The target is a DUF3303 domain-containing protein from a Candidatus Lokiarchaeota archaeon.

Target sequence: MAFYMVTFTYPPNKAKEIGQTFLSKKNIKLPDYIKQVNVFVVMDNDVKSYIIYEVENDKTHNALIAIANRFTDYFDIEGSKFKIEPLLTTKEALNLIGLA

Starting minibinder: STATADVTIDGRKKKVKSPASDLNSPEGFLQLLTYIVAEFAGLTPEEAMMDAAFIALILHVRDQIRKNKKMTAKVNGKTYKLSEALENVEKQLQ

In silico complex, binder last:
């Protein structure tokens, strides 16, 4: 299994525009092969969501494109931004340094 | 499941069905908002709650309810104006 973390950030005063943009899309679901594992929110000077996606190893590139495509709709909303980070499990990270 | 809301979000009208809830309580009203968000997004309520845009969607729908005094919900035979129910819930949270 492969994992991505998305960090999605927007100013609170843009939340209504984010919501309106989301609802204007016709196909807002990610493909079924991308499983959302969890989501966490920070309510600070910005609204920030951390989302973890899980995908089979043979679908990683397709998943990256699909995830990125979902978040590019917000590019016109000032202060909104996203970041996609590929993740390793603890076991995978230890394996890179010869400890697993 | 006995709650039905007649809502218009971004000019789209829908009848949204949800489990009956106490629209005079913050928890019950949030449950209705969650089902409204889910219906307009084409998601299950569970999928909607897990979405990165969920908070933004709730705030957008809440704003639409404030601005449109004609939106209603019928719960166990009683009709509520959603803008009035929202105002009542917000007073409880002050």
């Amino acid at each position: 299994m492969a994992f991505y973390m998305v960090t999605f950030t927007y100013p609170p005063n843009k939340a209504k525009e984010i919501g309106q943009t989301f609802l204007s899309k016709k196909n807002i679901k990610l493909p079924d092969y991308i499983k959302q594992v969890n989501v966490f929110v920070v309510m600070d000077n910005d609204v920030k969501s951390y989302i973890i996606y899980e995908v089979e190893n043979d679908k990683t590139h397709n998943a990256l494109i699909a995830i990125a495509n979902r978040f590019t709709d917000y590019f016109d909303i000032e202060g909104s931004k996203f970041k996609i980070e590929p993740l390793l499990t603890t076991k995978e990270a230890l394996n890179l340094i010869g400890l697993a | 499941s006995t709650a039905t809301a007649d809502v218009t979000i971004d000019g789209r009208k829908k009848k949204v069905k949800s489990p009956a809830s106490d629209l005079n309580s913050p928890e019950g009203f949030l449950q209705l908002l969650t089902y409204i968000v889910a219906e307009f997004a084409g998601l299950t309520p569970e999928e909607a709650m897990m979405d990165a845009a969920f908070i933004a969607l709730i705030l957008h729908v809440r704003d639409q309810i404030r601005k449109n005094k004609k939106m209603t919900a019928k719960v166990n035979g009683k009709t509520y104006k959603l803008s009035e129910a929202l105002e009542n819930v917000e007073k409880q949270l002050q």

All structures here were modeled, and the effects on binding are estimates that no experiment has tested.

The first trial, p.Met50Leu/p.Leu57Phe, was predicted to weaken binding. The binder's Met50 had rested against target Asn38 and Val39, with a backbone hydrogen bond to Gln36, while its Leu57 covered target Gly19, Phe22 and Leu23. The variant could not be placed reliably, leaving the cause unclear, and the starting design remained the baseline.

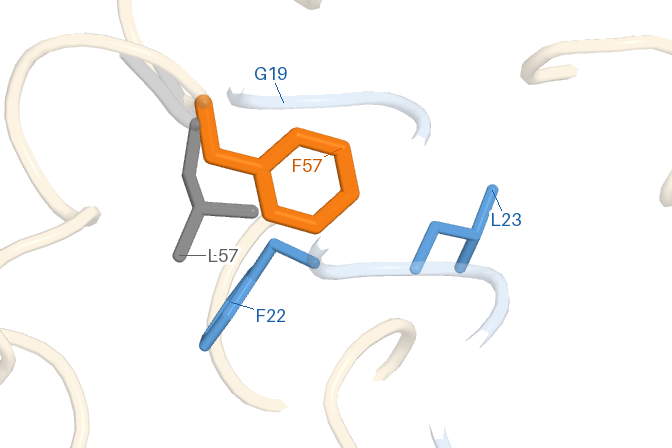
The p.Leu57Phe substitution, with the old side chain in gray, the new one in orange, and target Gly19, Phe22 and Leu23 in blue. Only one of the repeated predictions is pictured each time, with dashes for its possible hydrogen bonds; the text counts only contacts that most of the models share.

Next, p.Ala56Arg/p.His60Asn came out behind in the prediction. In the binder's third helix, Ala56 had fitted against target Tyr10, Ala15 and Ile18, and His60 against target Gly19 and Gln20. Arginine may have been too bulky, but no dependable model of the complex emerged to support that idea.

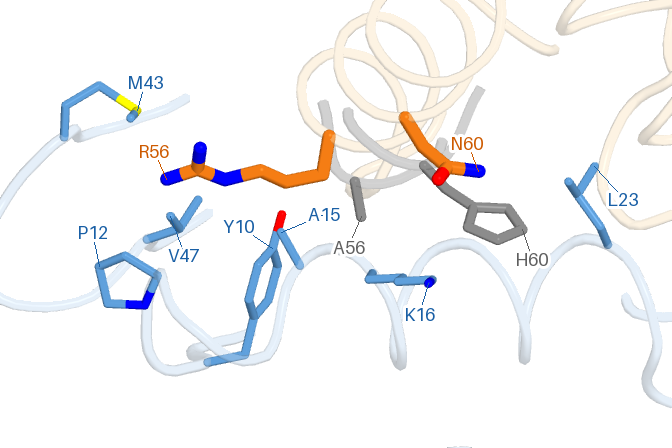
Substitutions p.Ala56Arg/p.His60Asn near target Tyr10, Ala15, Lys16 and Leu23.

With p.Arg12Lys/p.Asp51Asn/p.Ala52Ser, predicted binding was about the same, and the baseline stood. In the loop before the third helix, Asn51 still touched target Phe22 but lacked aspartate's salt bridge to Arg70. Binder Ser52 retained alanine's contacts with target Ile51 and Phe71. Gains elsewhere, including a hydrogen bond from binder Asp10 to target Gln20, may have compensated.

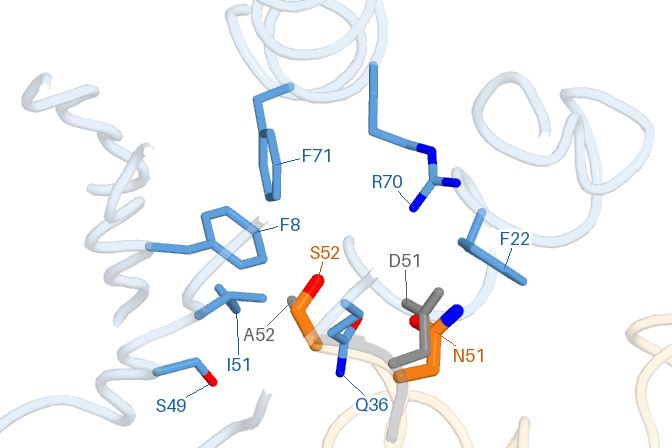
Substitutions p.Asp51Asn/p.Ala52Ser with target Phe22, Ile51, Arg70 and Phe71.

The single substitution p.His60Tyr was expected to enhance affinity and became the baseline. Tyrosine kept histidine's contacts with target Gly19 and Gln20, reached Lys16 and Leu23, and formed a hydrogen bond to Gln20. Its larger, hydroxyl-bearing ring probably suited this partly polar, partly hydrophobic face of the target helix.

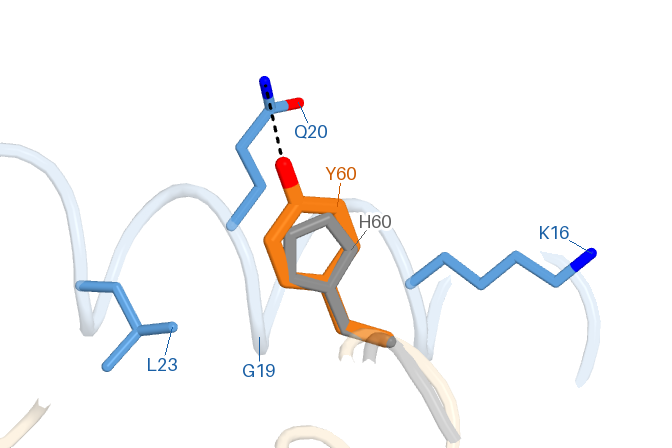
The p.His60Tyr substitution beside target Lys16, Gly19, Gln20 and Leu23.

Back in the loop, p.Asp51Trp was predicted to destabilize the complex severely. Aspartate had touched target Phe22 and paired with Arg70, whereas the variant had no convincing bound arrangement. Losing the charge and adding a bulky ring could both have contributed.

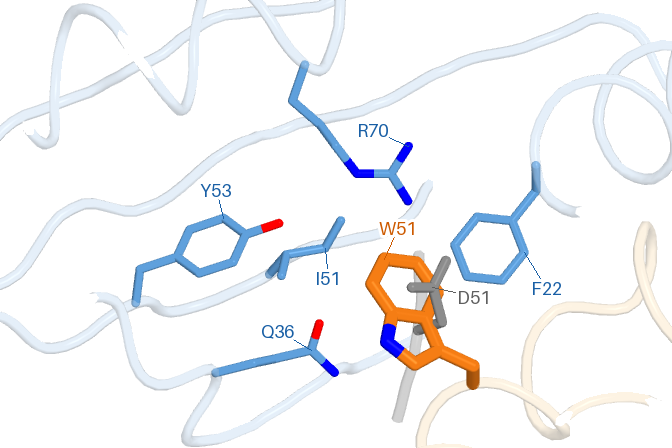
The p.Asp51Trp substitution among target Phe22, Gln36, Tyr53 and Arg70.

The combination p.Phe40His/p.Ala41Ile/p.Ala52Leu came out far behind in the prediction. In the binder's first helix, Phe40 had met target Leu23 and Ala41 had met target Phe22. Binder Ala52 had lain against target Ile51 and Phe71, with a backbone hydrogen bond to Ser49. The new model was too uncertain to interpret, so no single substitution could be blamed.

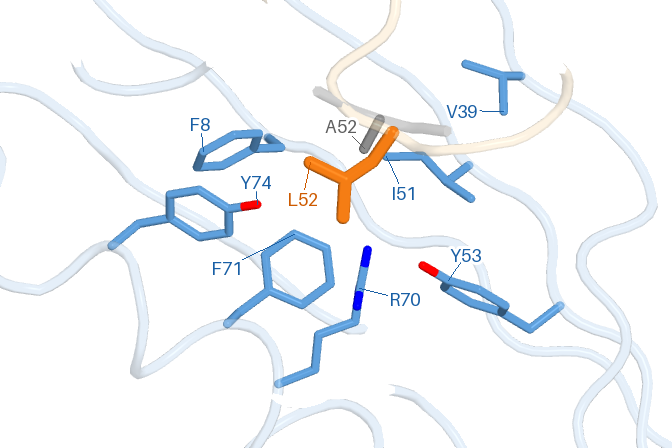
The p.Ala52Leu substitution with target Phe8, Ile51, Phe71 and Tyr74.

For p.Asp10Ser/p.Leu43Ile/p.Asp51Pro, the expectation was reduced affinity. Binder Pro51 kept the contact with target Phe22 but could not form the salt bridge to Arg70. Where binder Leu43 had leaned on target Phe22 and Lys29, isoleucine only grazed the lysine. Binder Ser10 made no lasting contact, and Tyr60 lost its hydrogen bond, so several losses may have added up.

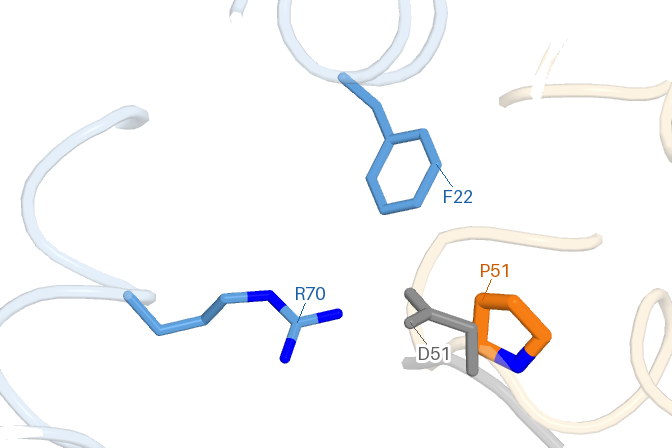
The p.Asp51Pro substitution beside target Phe22 and Arg70.

Another triple, p.Ala41Gly/p.Asp51Leu/p.Asp63Glu, was predicted to weaken binding. It altered residues touching target Phe22, along with the salt-bridge partners of target Arg70 and Lys16. Glutamate preserved the charge at binder position 63, while leucine removed it at 51, but the resulting contacts could not be modeled with confidence.

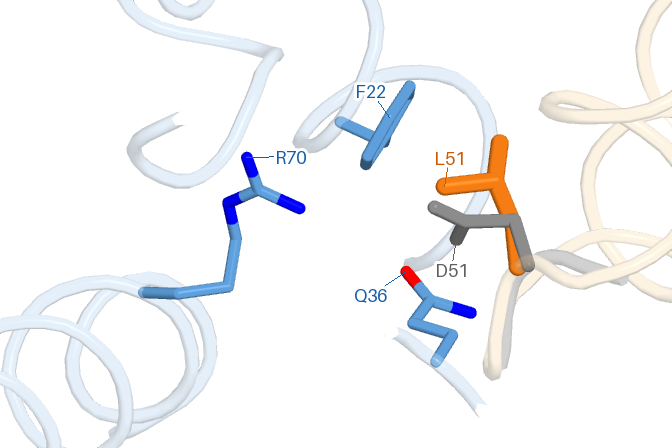
The p.Asp51Leu substitution near target Phe22, Gln36 and Arg70.

In the second helix, p.Met50His left expected affinity essentially unchanged and was not kept. Histidine gave up the contact with target Asn38 but retained Val39 and the backbone hydrogen bond to Gln36. A bond made through the backbone need not depend on the side chain, which may explain the tolerance.

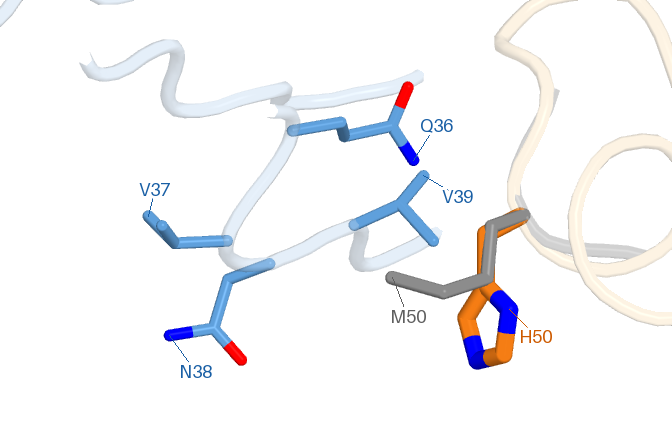
The p.Met50His substitution along target Gln36, Val37, Asn38 and Val39.

The p.Ala41Ser trial came out level in the prediction, so alanine stayed. Its contact with target Phe22 gave way to glancing touches on Phe22, Leu23 and Ile28, and binder Phe40 lost its hold on target Leu23. These small packing changes apparently mattered little.

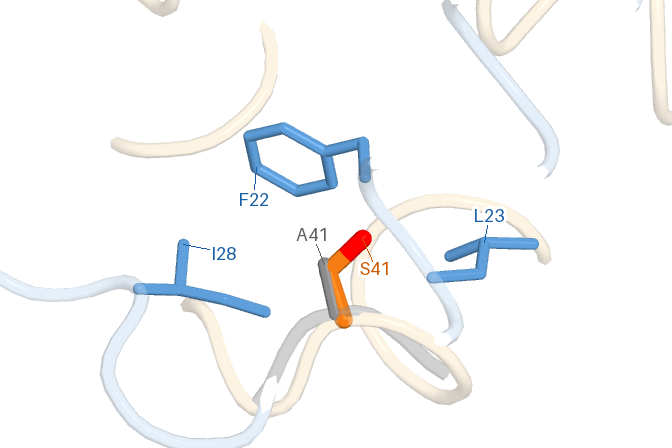
The p.Ala41Ser substitution with target Phe22, Leu23 and Ile28.

Together, p.Asp10Lys/p.Ala52Trp were predicted to strengthen binding, and both entered the baseline. Binder Lys10 merely brushed target Gln20, as aspartate had. Tryptophan lost the backbone hydrogen bond to target Ser49 but extended the packing from Ile51 and Phe71 to Phe8, Ile18, Phe22 and Tyr74. Filling this largely aromatic pocket was the likelier source of the gain, although neither substitution was tested alone.

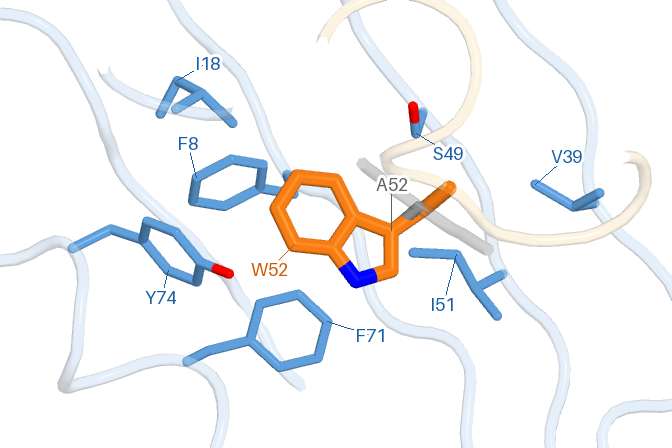
The p.Ala52Trp substitution among target Phe8, Ile18, Ile51, Phe71 and Tyr74.

Tried next, p.Ala56Gly was expected to reduce affinity and was set aside. Alanine's methyl group had nestled against target Ala15 and Ile18, whereas glycine only skimmed the nearby surface. Binder Arg62 also came close to the similarly charged target Lys16. In this background, lost packing and repulsion were both plausible costs.

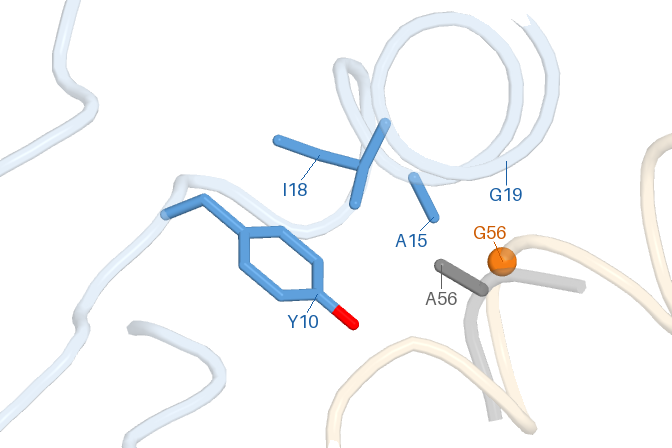
The p.Ala56Gly substitution facing target Tyr10, Ala15, Ile18 and Gly19.

The set p.Lys10Asp/p.Ala56Gly/p.Leu57Gly came out ahead in the prediction and became the baseline. The restored binder Asp10 formed a hydrogen bond to target Gln20. Both glycines made only faint contact, so leucine's packing on target Gly19, Phe22 and Leu23 was gone, and binder Tyr60 also left that leucine on the target. However, binder Ile9 now reached target Leu23, and binder Val37 and Ala41 met target Phe22. Removing bulk may have let the binder settle differently, which could explain why Gly56 fared better in this combination than alone.

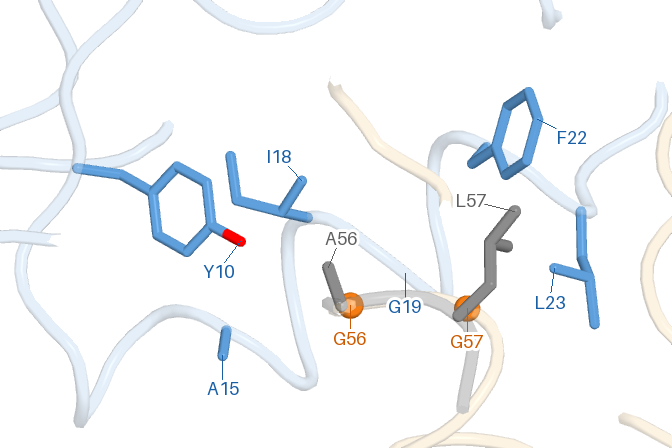
Substitutions p.Ala56Gly/p.Leu57Gly opposite target Ala15, Ile18, Gly19, Phe22 and Leu23.

With p.Thr44Ser/p.Trp52Pro/p.Val75Lys, the complex was predicted to be more stable, and all three were carried forward. Binder positions 44 and 75 had no persistent target contact before or after. Proline kept tryptophan's contacts with target Phe8, Ile51 and Phe71, but not those with Arg70 and Tyr74. The contacts did not explain the gain, though proline may have stiffened the loop in a suitable shape.

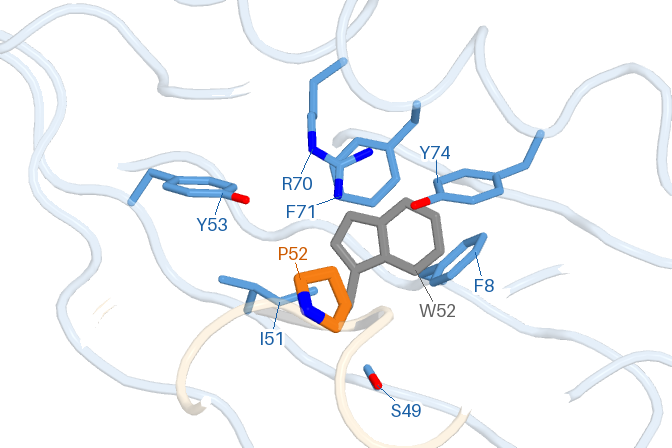
The p.Trp52Pro substitution with target Phe8, Ile51, Arg70, Phe71 and Tyr74.

At the neighboring position, p.Asp51Ile was predicted to weaken binding. Isoleucine still lay against target Phe22, but the salt bridge to Arg70 disappeared, as did the contact between binder Leu43 and target Lys29. Hydrophobic packing seemed a poor replacement for a polar group beside the arginine.

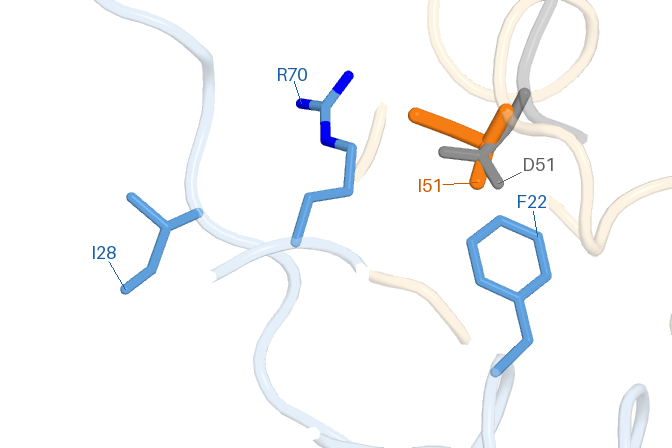
The p.Asp51Ile substitution near target Phe22, Ile28 and Arg70.

The pair p.Phe40Ile/p.Asp51Pro came out behind in the prediction. Isoleucine preserved the contact with target Leu23 and proline the one with Phe22, but the Arg70 salt bridge was again lost. Binder Ile9, Val37 and Met50 also shed contacts, so the missing charge may have been only part of the cost.

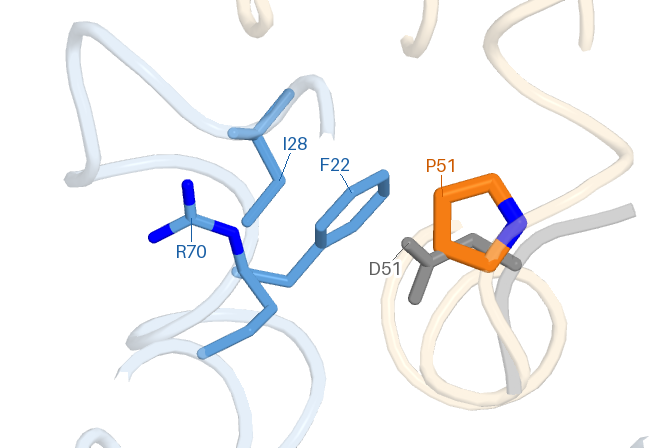
The p.Asp51Pro substitution with target Phe22, Ile28 and Arg70.

The best design overall carried p.Thr44Ser/p.Ala52Pro/p.Ala56Gly/p.Leu57Gly/p.His60Tyr/p.Val75Lys. It came out far ahead of the starting design in the prediction, with a confidently modeled interface.

Final sequence: STATADVTIDGRKKKVKSPASDLNSPEGFLQLLTYIVAEFAGLSPEEAMMDPAFIGGILYVRDQIRKNKKMTAKKNGKTYKLSEALENVEKQLQ

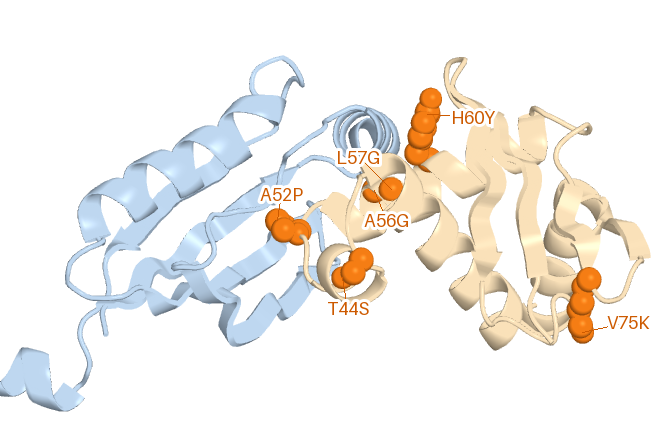
The whole final complex, with the target in pale blue, the binder in pale orange, and side chains that differ from the start as orange spheres.

For this target, the predictions favored a tyrosine at binder position 60, lying along the target helix and hydrogen bonding to Gln20, and an aspartate at binder position 51, paired with target Arg70. Polar asparagine was tolerated at 51 in one combination, but every design with a hydrophobic residue there fell behind. At binder position 52, tryptophan and proline each occupied the pocket around target Phe8, Ile51 and Phe71 in improved designs, though always alongside other substitutions. Leucine there belonged to a much poorer variant, so hydrophobicity was no guarantee.

The best model also surrounded target Phe22 and Leu23 with nonpolar binder side chains at positions 9, 37, 40, 41, 43 and 53, and matched binder Asp10, Glu47 and Asp63 with target Gln20, Lys29 and Lys16, respectively. The predictions argued against trading the Arg70 salt bridge for hydrophobic bulk, and against trimming binder Ala56 alone: glycine there was favored only when it arrived with Gly57 and Asp10.